# Designing a minibinder against a SnoaL-like protein

The target is a SnoaL-like domain-containing protein from Gammaproteobacteria.

Target sequence: MTAANEFEIRYRCERLIYRFLRVLEGEQAQTADLFTEDGQAFKHVGRESIREHFAGIEAVDDNVNVNLCSNLLIDVDDEDHAKATNYVTHYVAARESQDLTDPEGTRVGGELDTPRSITRWSWEFRHVDGEWLISKLQWPEPVLLRKDVIDDL

Starting binder: SREELEREARRMLREVLRSVNFEELDEESQDDLREILFNYRKWGNPRLILILLDEYIEKIEEKYGPDYLERNRRR

The predicted pose of the binder on its target:
Amino acid sequence: MTAANEFEIRYRCERLIYRFLRVLEGEQAQTADLFTEDGQAFKHVGRESIREHFAGIEAVDDNVNVNLCSNLLIDVDDEDHAKATNYVTHYVAARESQDLTDPEGTRVGGELDTPRSITRWSWEFRHVDGEWLISKLQWPEPVLLRKDVIDDL
Amino acid sequence: SREELEREARRMLREVLRSVNFEELDEESQDDLREILFNYRKWGNPRLILILLDEYIEKIEEKYGPDYLERNRRR
Repeated sequence: MTAANEFEIRYRCERLIYRFLRVLEGEQAQTADLFTEDGQAFKHVGRESIREHFAGIEAVDDNVNVNLCSNLLIDVDDEDHAKATNYVTHYVAARESQDLTDPEGTRVGGELDTPRSITRWSWEFRHVDGEWLISKLQWPEPVLLRKDVIDDL
Repeated sequence: SREELEREARRMLREVLRSVNFEELDEESQDDLREILFNYRKWGNPRLILILLDEYIEKIEEKYGPDYLERNRRR
């Protein structure tokens, strides 16, 4: 495998991670389209099982969620397989119905507060018919939790 | 209100945690509870937590009997 091909694979996998995290902000059922047909997210296996899971969350989630990726490491195994790990910093706020400070239509979603969590994510990717897709997303590991989240249990 | 929902979700999750003997549950029931804890800790979505807990309670009572949670509840 050439260095240029490996760099392109890293780029495509990195974009999948960014797209996944952006879709979580309000179009969560669409996450399933980023997975292989037989893909797995947490315990949910298959694209339609994944779609049902995230659609269920989307239907009841009225928060603003921002998930920021950092410390991204991508290992390209071969021309058809790659893996990644990263940290995700998650901010959450109550959704504001209107942003009076931006009359031109850009929404500011809510008040910024300390992050709820920093979690470690592990991904697998597969090249299928000219397209790179997520083949597996493991349960994120909690690394740091906000104090009120820790104290409440 | 949001605060009320968050308190209720936390209370209900705490009750379930005190009412199961985790190490005696089957692997599926252990994994389901781990998922609920992950969703509570990571996402902080009280409505989702309440839905997941209702479903979990039904599943536990179907597997282990309708009185299971009451009998195993710790103070």

All structures and outcomes here come from computational predictions of the binding interface, not from measurements.

## E35D

Q: Binder Glu35, in helix 2, forms a salt bridge with target Lys43 and touches Trp139. What does shortening it to aspartate do?

A: Computed binding goes up, and this mutant becomes the current lead. Asp35 touches both residues but loses the salt bridge. Contacts shift elsewhere too, including a new backbone hydrogen bond from binder Lys42 to target Arg116, so the benefit may be indirect.

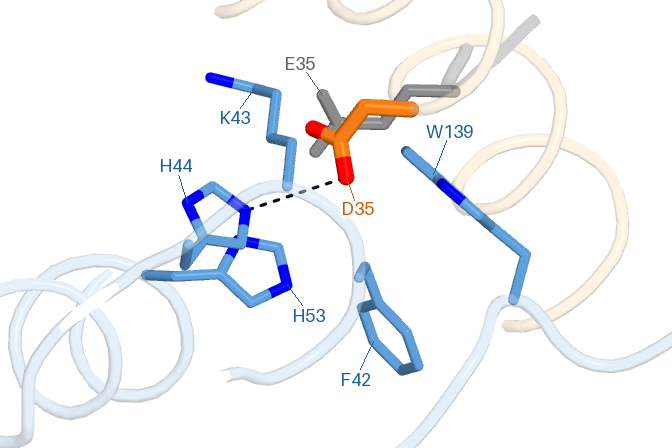
E35D near target Lys43 and Trp139, with the old side chain gray, the new one orange and target residues blue. Only one of the repeated predictions is pictured each time, with dashes for its possible hydrogen bonds; the text counts only contacts that most of the models share.

## F38E

Q: Binder Phe38, in helix 2, rests against target Phe42, Trp139 and Pro140. How does glutamate fare there?

A: Predicted affinity is far lower, and the binder cannot be placed reliably. A charge beside these nonpolar rings is probably costly.

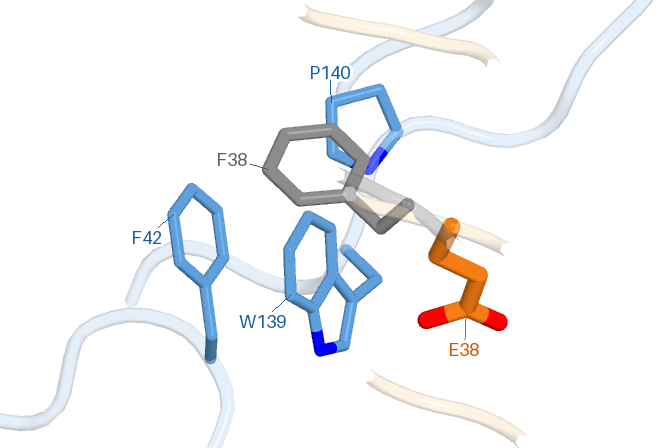
F38E beside target Phe42, Trp139 and Pro140.

## F38V

Q: What if valine faces those three target rings in place of binder Phe38?

A: The mutant underperforms in silico, with an uncertain binding position. Valine is nonpolar, but may be too short to reach the patch.

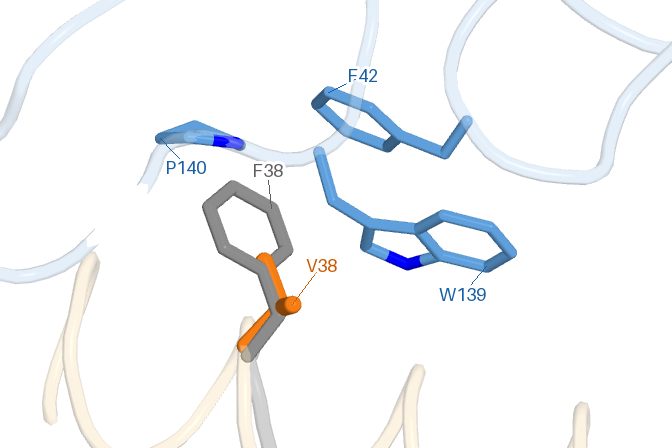
F38V with target Phe42, Trp139 and Pro140.

## R47F

Q: Binder Arg47, in helix 3, only grazes target Val60 and Asp62. What happens with phenylalanine?

A: Computed binding is about the same, so Arg47 stays. The ring finds no lasting partner, suggesting that this position contributes little.

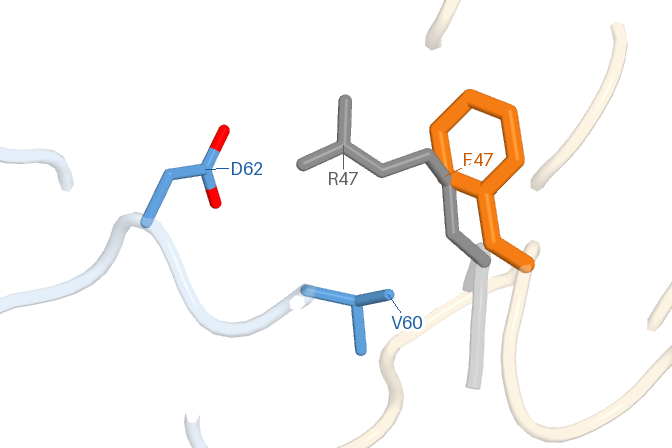
R47F near target Val60 and Asp62.

## F38L

Q: How does leucine compare with binder Phe38 against target Phe42, Trp139 and Pro140?

A: It makes a poorer predicted binder, without a dependable docked structure. Nonpolar character alone seems insufficient, and branched side chains may fit this spot badly.

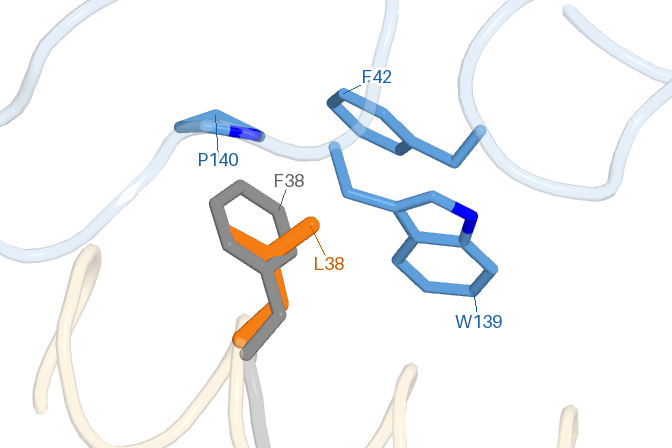
F38L next to target Phe42, Trp139 and Pro140.

## I51W

Q: Binder Ile51, in helix 3, brushes target Val60. What does a bulky tryptophan do?

A: Predicted affinity hardly moves, and the swap is dropped. Trp51 lies against target Gly56, probably at a rim where extra bulk is tolerated but adds little.

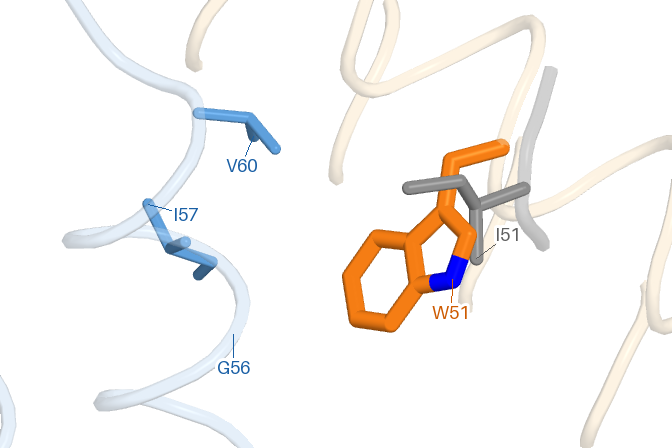
I51W near target Gly56, Ile57 and Val60.

## D35G + N39Q + N45F

Q: Binder Asp35 touches target Lys43 and Trp139, Asn39 skims His53 and Ile57, and loop residue Asn45 hydrogen-bonds to the backbone of target Val60. How do glycine, glutamine and phenylalanine, respectively, fare together?

A: Computed binding goes down sharply, and no trustworthy complex emerges. Glycine may loosen helix 2, and phenylalanine cannot make Asn45's side-chain hydrogen bonds, but no single swap can be blamed.

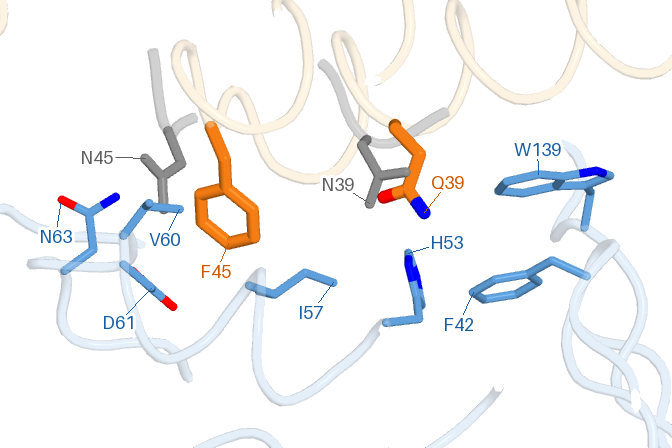
N45F and N39Q near target His53, Ile57 and Val60.

## K42F

Q: Binder Lys42, in helix 2, hydrogen-bonds to target Asn67 and His90, while its backbone bonds to His90 and Arg116. What does phenylalanine do here?

A: The mutant outperforms the current lead in silico and replaces it. The side-chain hydrogen bonds go, the backbone ones remain, and the ring nestles against target His90 and Trp121. This aromatic pocket likely suits a ring better than a buried charge.

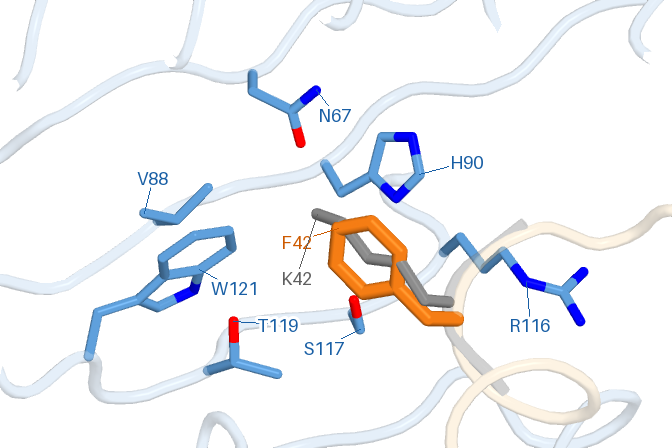
K42F among target Asn67, His90, Arg116 and Trp121.

## Y40G + F42L + L48A

Q: Binder Tyr40 touches target Leu153, binder Phe42 meets His90 and Trp121, and binder Leu48 covers Ile57 and Val60. What if they shrink to glycine, leucine and alanine?

A: This is a much poorer predicted binder, with no well-defined placement. Trimming three nonpolar contacts at once probably costs too much buried surface, though each swap's share is unknown.

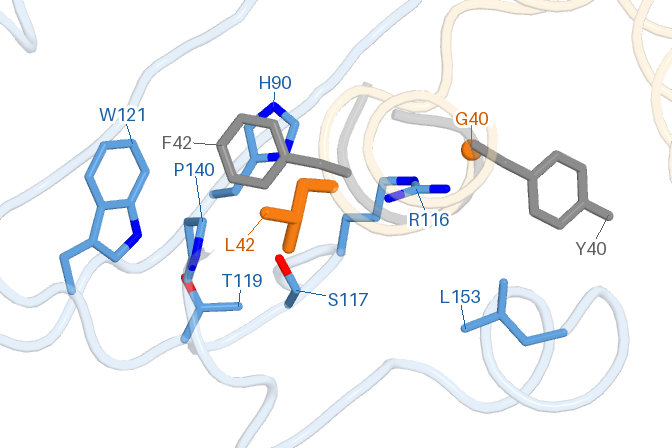
F42L and Y40G with target His90, Trp121 and Leu153.

## Y40F

Q: Binder Tyr40, in helix 2, leans on target Leu153, and its backbone hydrogen-bonds to Arg116. What does removing its hydroxyl do?

A: Computed binding is essentially unchanged, and the current lead stands. Phe40 keeps both contacts, so the hydroxyl appears dispensable.

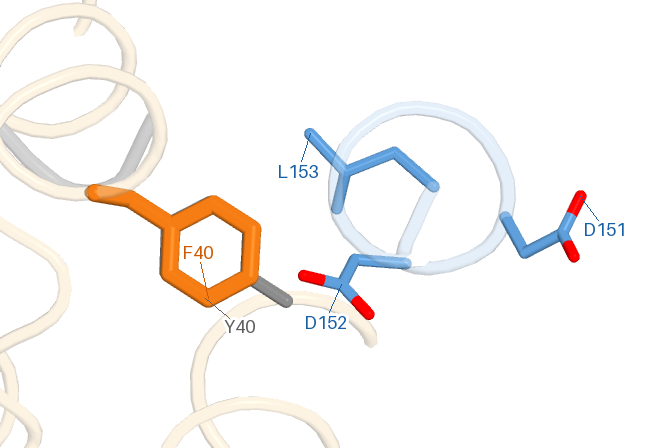
Y40F near target Asp152 and Leu153.

## W43I

Q: Binder Trp43, in helix 2, sits among target Leu24, Ile57 and Asn65, with a backbone hydrogen bond to Asn63. How does isoleucine compare?

A: Predicted affinity is much lower, and the binder's position becomes uncertain. A short, branched side chain presumably cannot fill the space that the indole occupies.

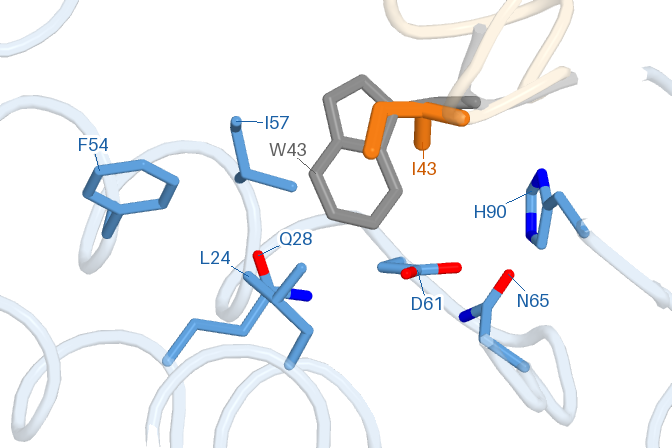
W43I among target Leu24, Ile57 and Asn65.

## W43Q

Q: And if glutamine replaces binder Trp43 between target Leu24, Ile57 and Asn65?

A: Computed binding goes down, though less than with isoleucine. Gln43 makes only glancing contacts, including with target Ile57, Asn65 and His90, and neighboring binder Phe42 loses its backbone bond to Arg116. Both replacements suggest that this pocket needs a large, flat group.

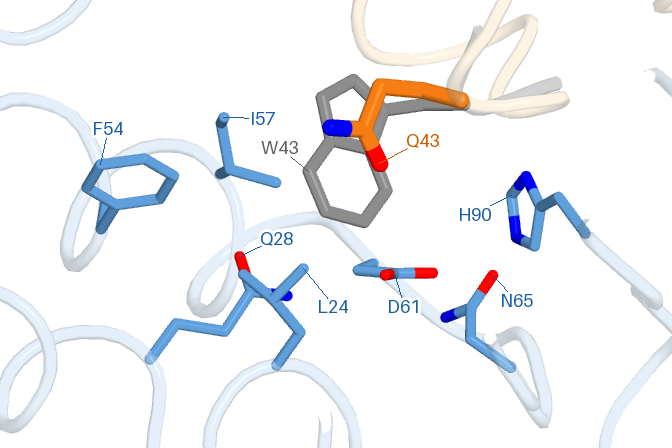
W43Q with target Leu24, Ile57, Asn65 and His90.

## D35E + F38Q + Y40F

Q: Binder Asp35 touches target Lys43, Phe38 meets target Phe42, Trp139 and Pro140, and Tyr40 lies against Leu153. What do glutamate, glutamine and phenylalanine, respectively, do together?

A: Predicted affinity is far higher, and all three swaps enter the current lead. Glu35 touches target Lys43 and hydrogen-bonds to His44, Gln38 rests on Trp139, and Phe40 keeps tyrosine's contacts. Elsewhere, binder Phe42 reaches target Leu24, and binder Arg10 bonds to the backbone of Asp148.

Y40F alone was neutral, and D35E undoes an earlier gain, so the swaps may depend on each other or on K42F. Unbranched, uncharged glutamine might fit where glutamate, valine and leucine did not, but it was never tested alone.

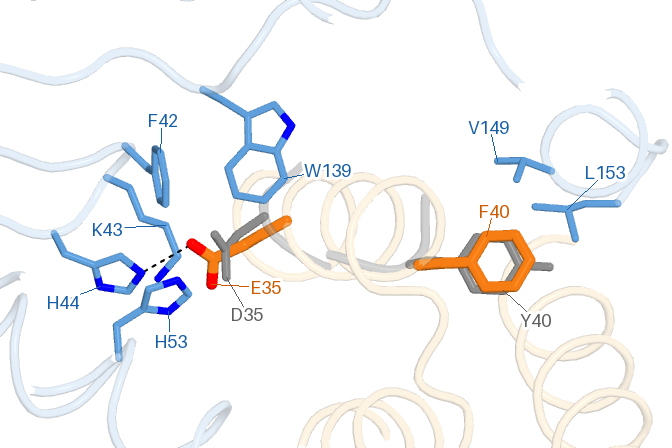
D35E and Y40F with target Lys43, His44 and Leu153.

## R41T

Q: Binder Arg41, in helix 2, lies along target Val149, and its backbone hydrogen-bonds to Arg116. What happens with threonine?

A: The mutant underperforms by a wide margin in silico. Thr41 keeps the backbone bond but touches target Leu145 instead of Val149, and several contacts shift elsewhere. Arginine's reach, or its charge near the target's acidic tail, may matter, and threonine also suits helices less well.

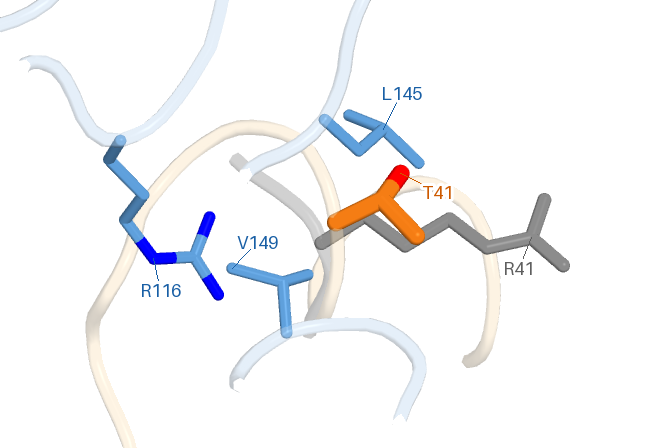
R41T beside target Arg116, Leu145 and Val149.

## L33F + R41T + L52Y

Q: Binder Leu33 (helix 2) and Leu52 (helix 3) have no stable target partners, while Arg41 meets target Val149 and Arg116. How does enlarging the leucines to phenylalanine and tyrosine combine with threonine at 41?

A: Computed binding falls steeply. Phe33 finds no partner, Tyr52 only skims target His53 and Ile57, and Thr41 again trades Val149 for Leu145. R41T alone caused a large drop, so it could account for this one.

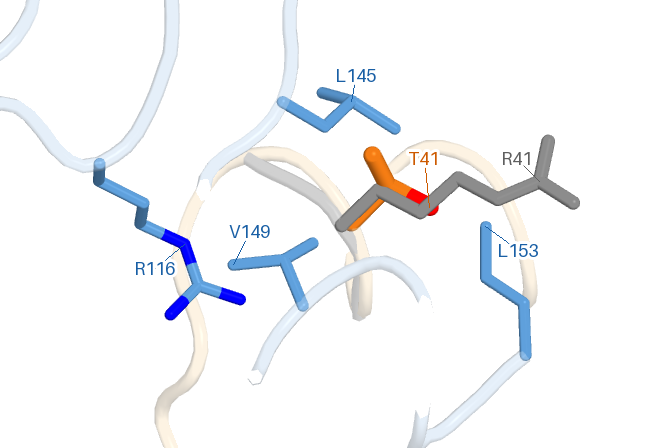
R41T with target Arg116, Leu145, Val149 and Leu153.

## N45R

Q: Binder Asn45, in the loop after helix 2, hydrogen-bonds to the backbone of target Val60. What does arginine do?

A: Predicted affinity stays about level, so Asn45 is kept. Arg45 gives up that bond and lies against target Ile57, while salt bridges form and break elsewhere. The changes seem to cancel.

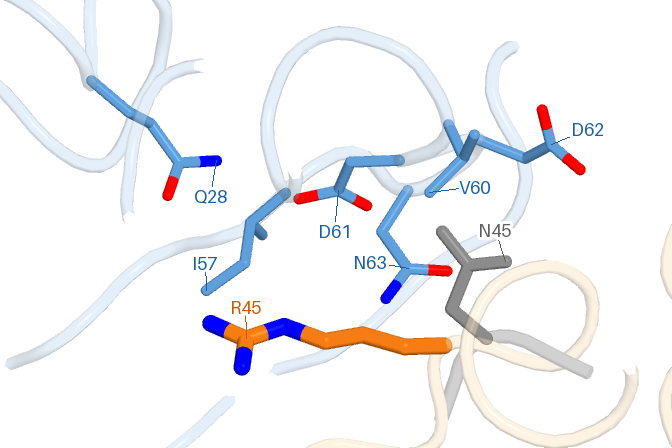
N45R near target Ile57 and Val60.

## The resulting design

The best design is the D35E + F38Q + Y40F mutant, a far better predicted binder than the start. With position 35 back to glutamate, its net swaps are F38Q + Y40F + K42F.

Final binder: SREELEREARRMLREVLRSVNFEELDEESQDDLREILQNFRFWGNPRLILILLDEYIEKIEEKYGPDYLERNRRR

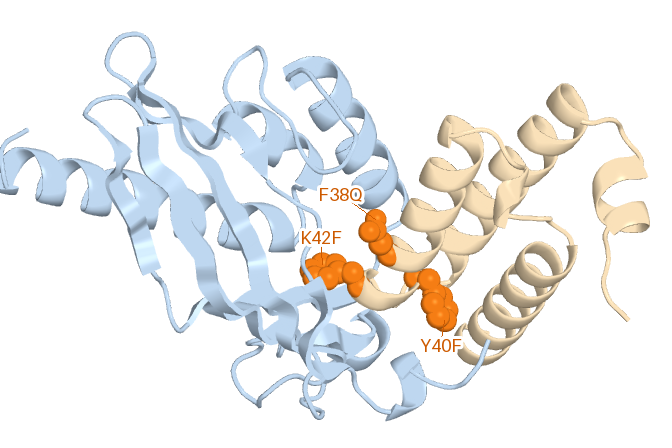
The whole final complex, with the target pale blue, the binder pale orange and side chains that differ from the start as orange spheres.

## What this target wants

The predictions favor an interface centered on binder residues 40 to 43, whose backbone hydrogen-bonds to target Arg116, His90 and Asn63. They favor phenylalanine at 42 against target His90 and Trp121, and tryptophan at 43 against Leu24 and Ile57. Position 41 does better with arginine, reaching target Val149, while 40 takes either tyrosine or phenylalanine against Leu153.

Around this core, the best model pairs Glu35, at target Lys43 and His44, with Gln38 on target Trp139, a pairing tested only alongside Phe40 and Phe42. Binder Leu48 covers target Ile57 and Val60, and helix 1 helps enclose Leu153. Positions 45, 47 and 51 tolerate larger side chains without a predicted gain.

The predictions disfavor shrinking Trp43, threonine at 41, glutamate, valine or leucine at 38, and trimming several nonpolar contacts at once.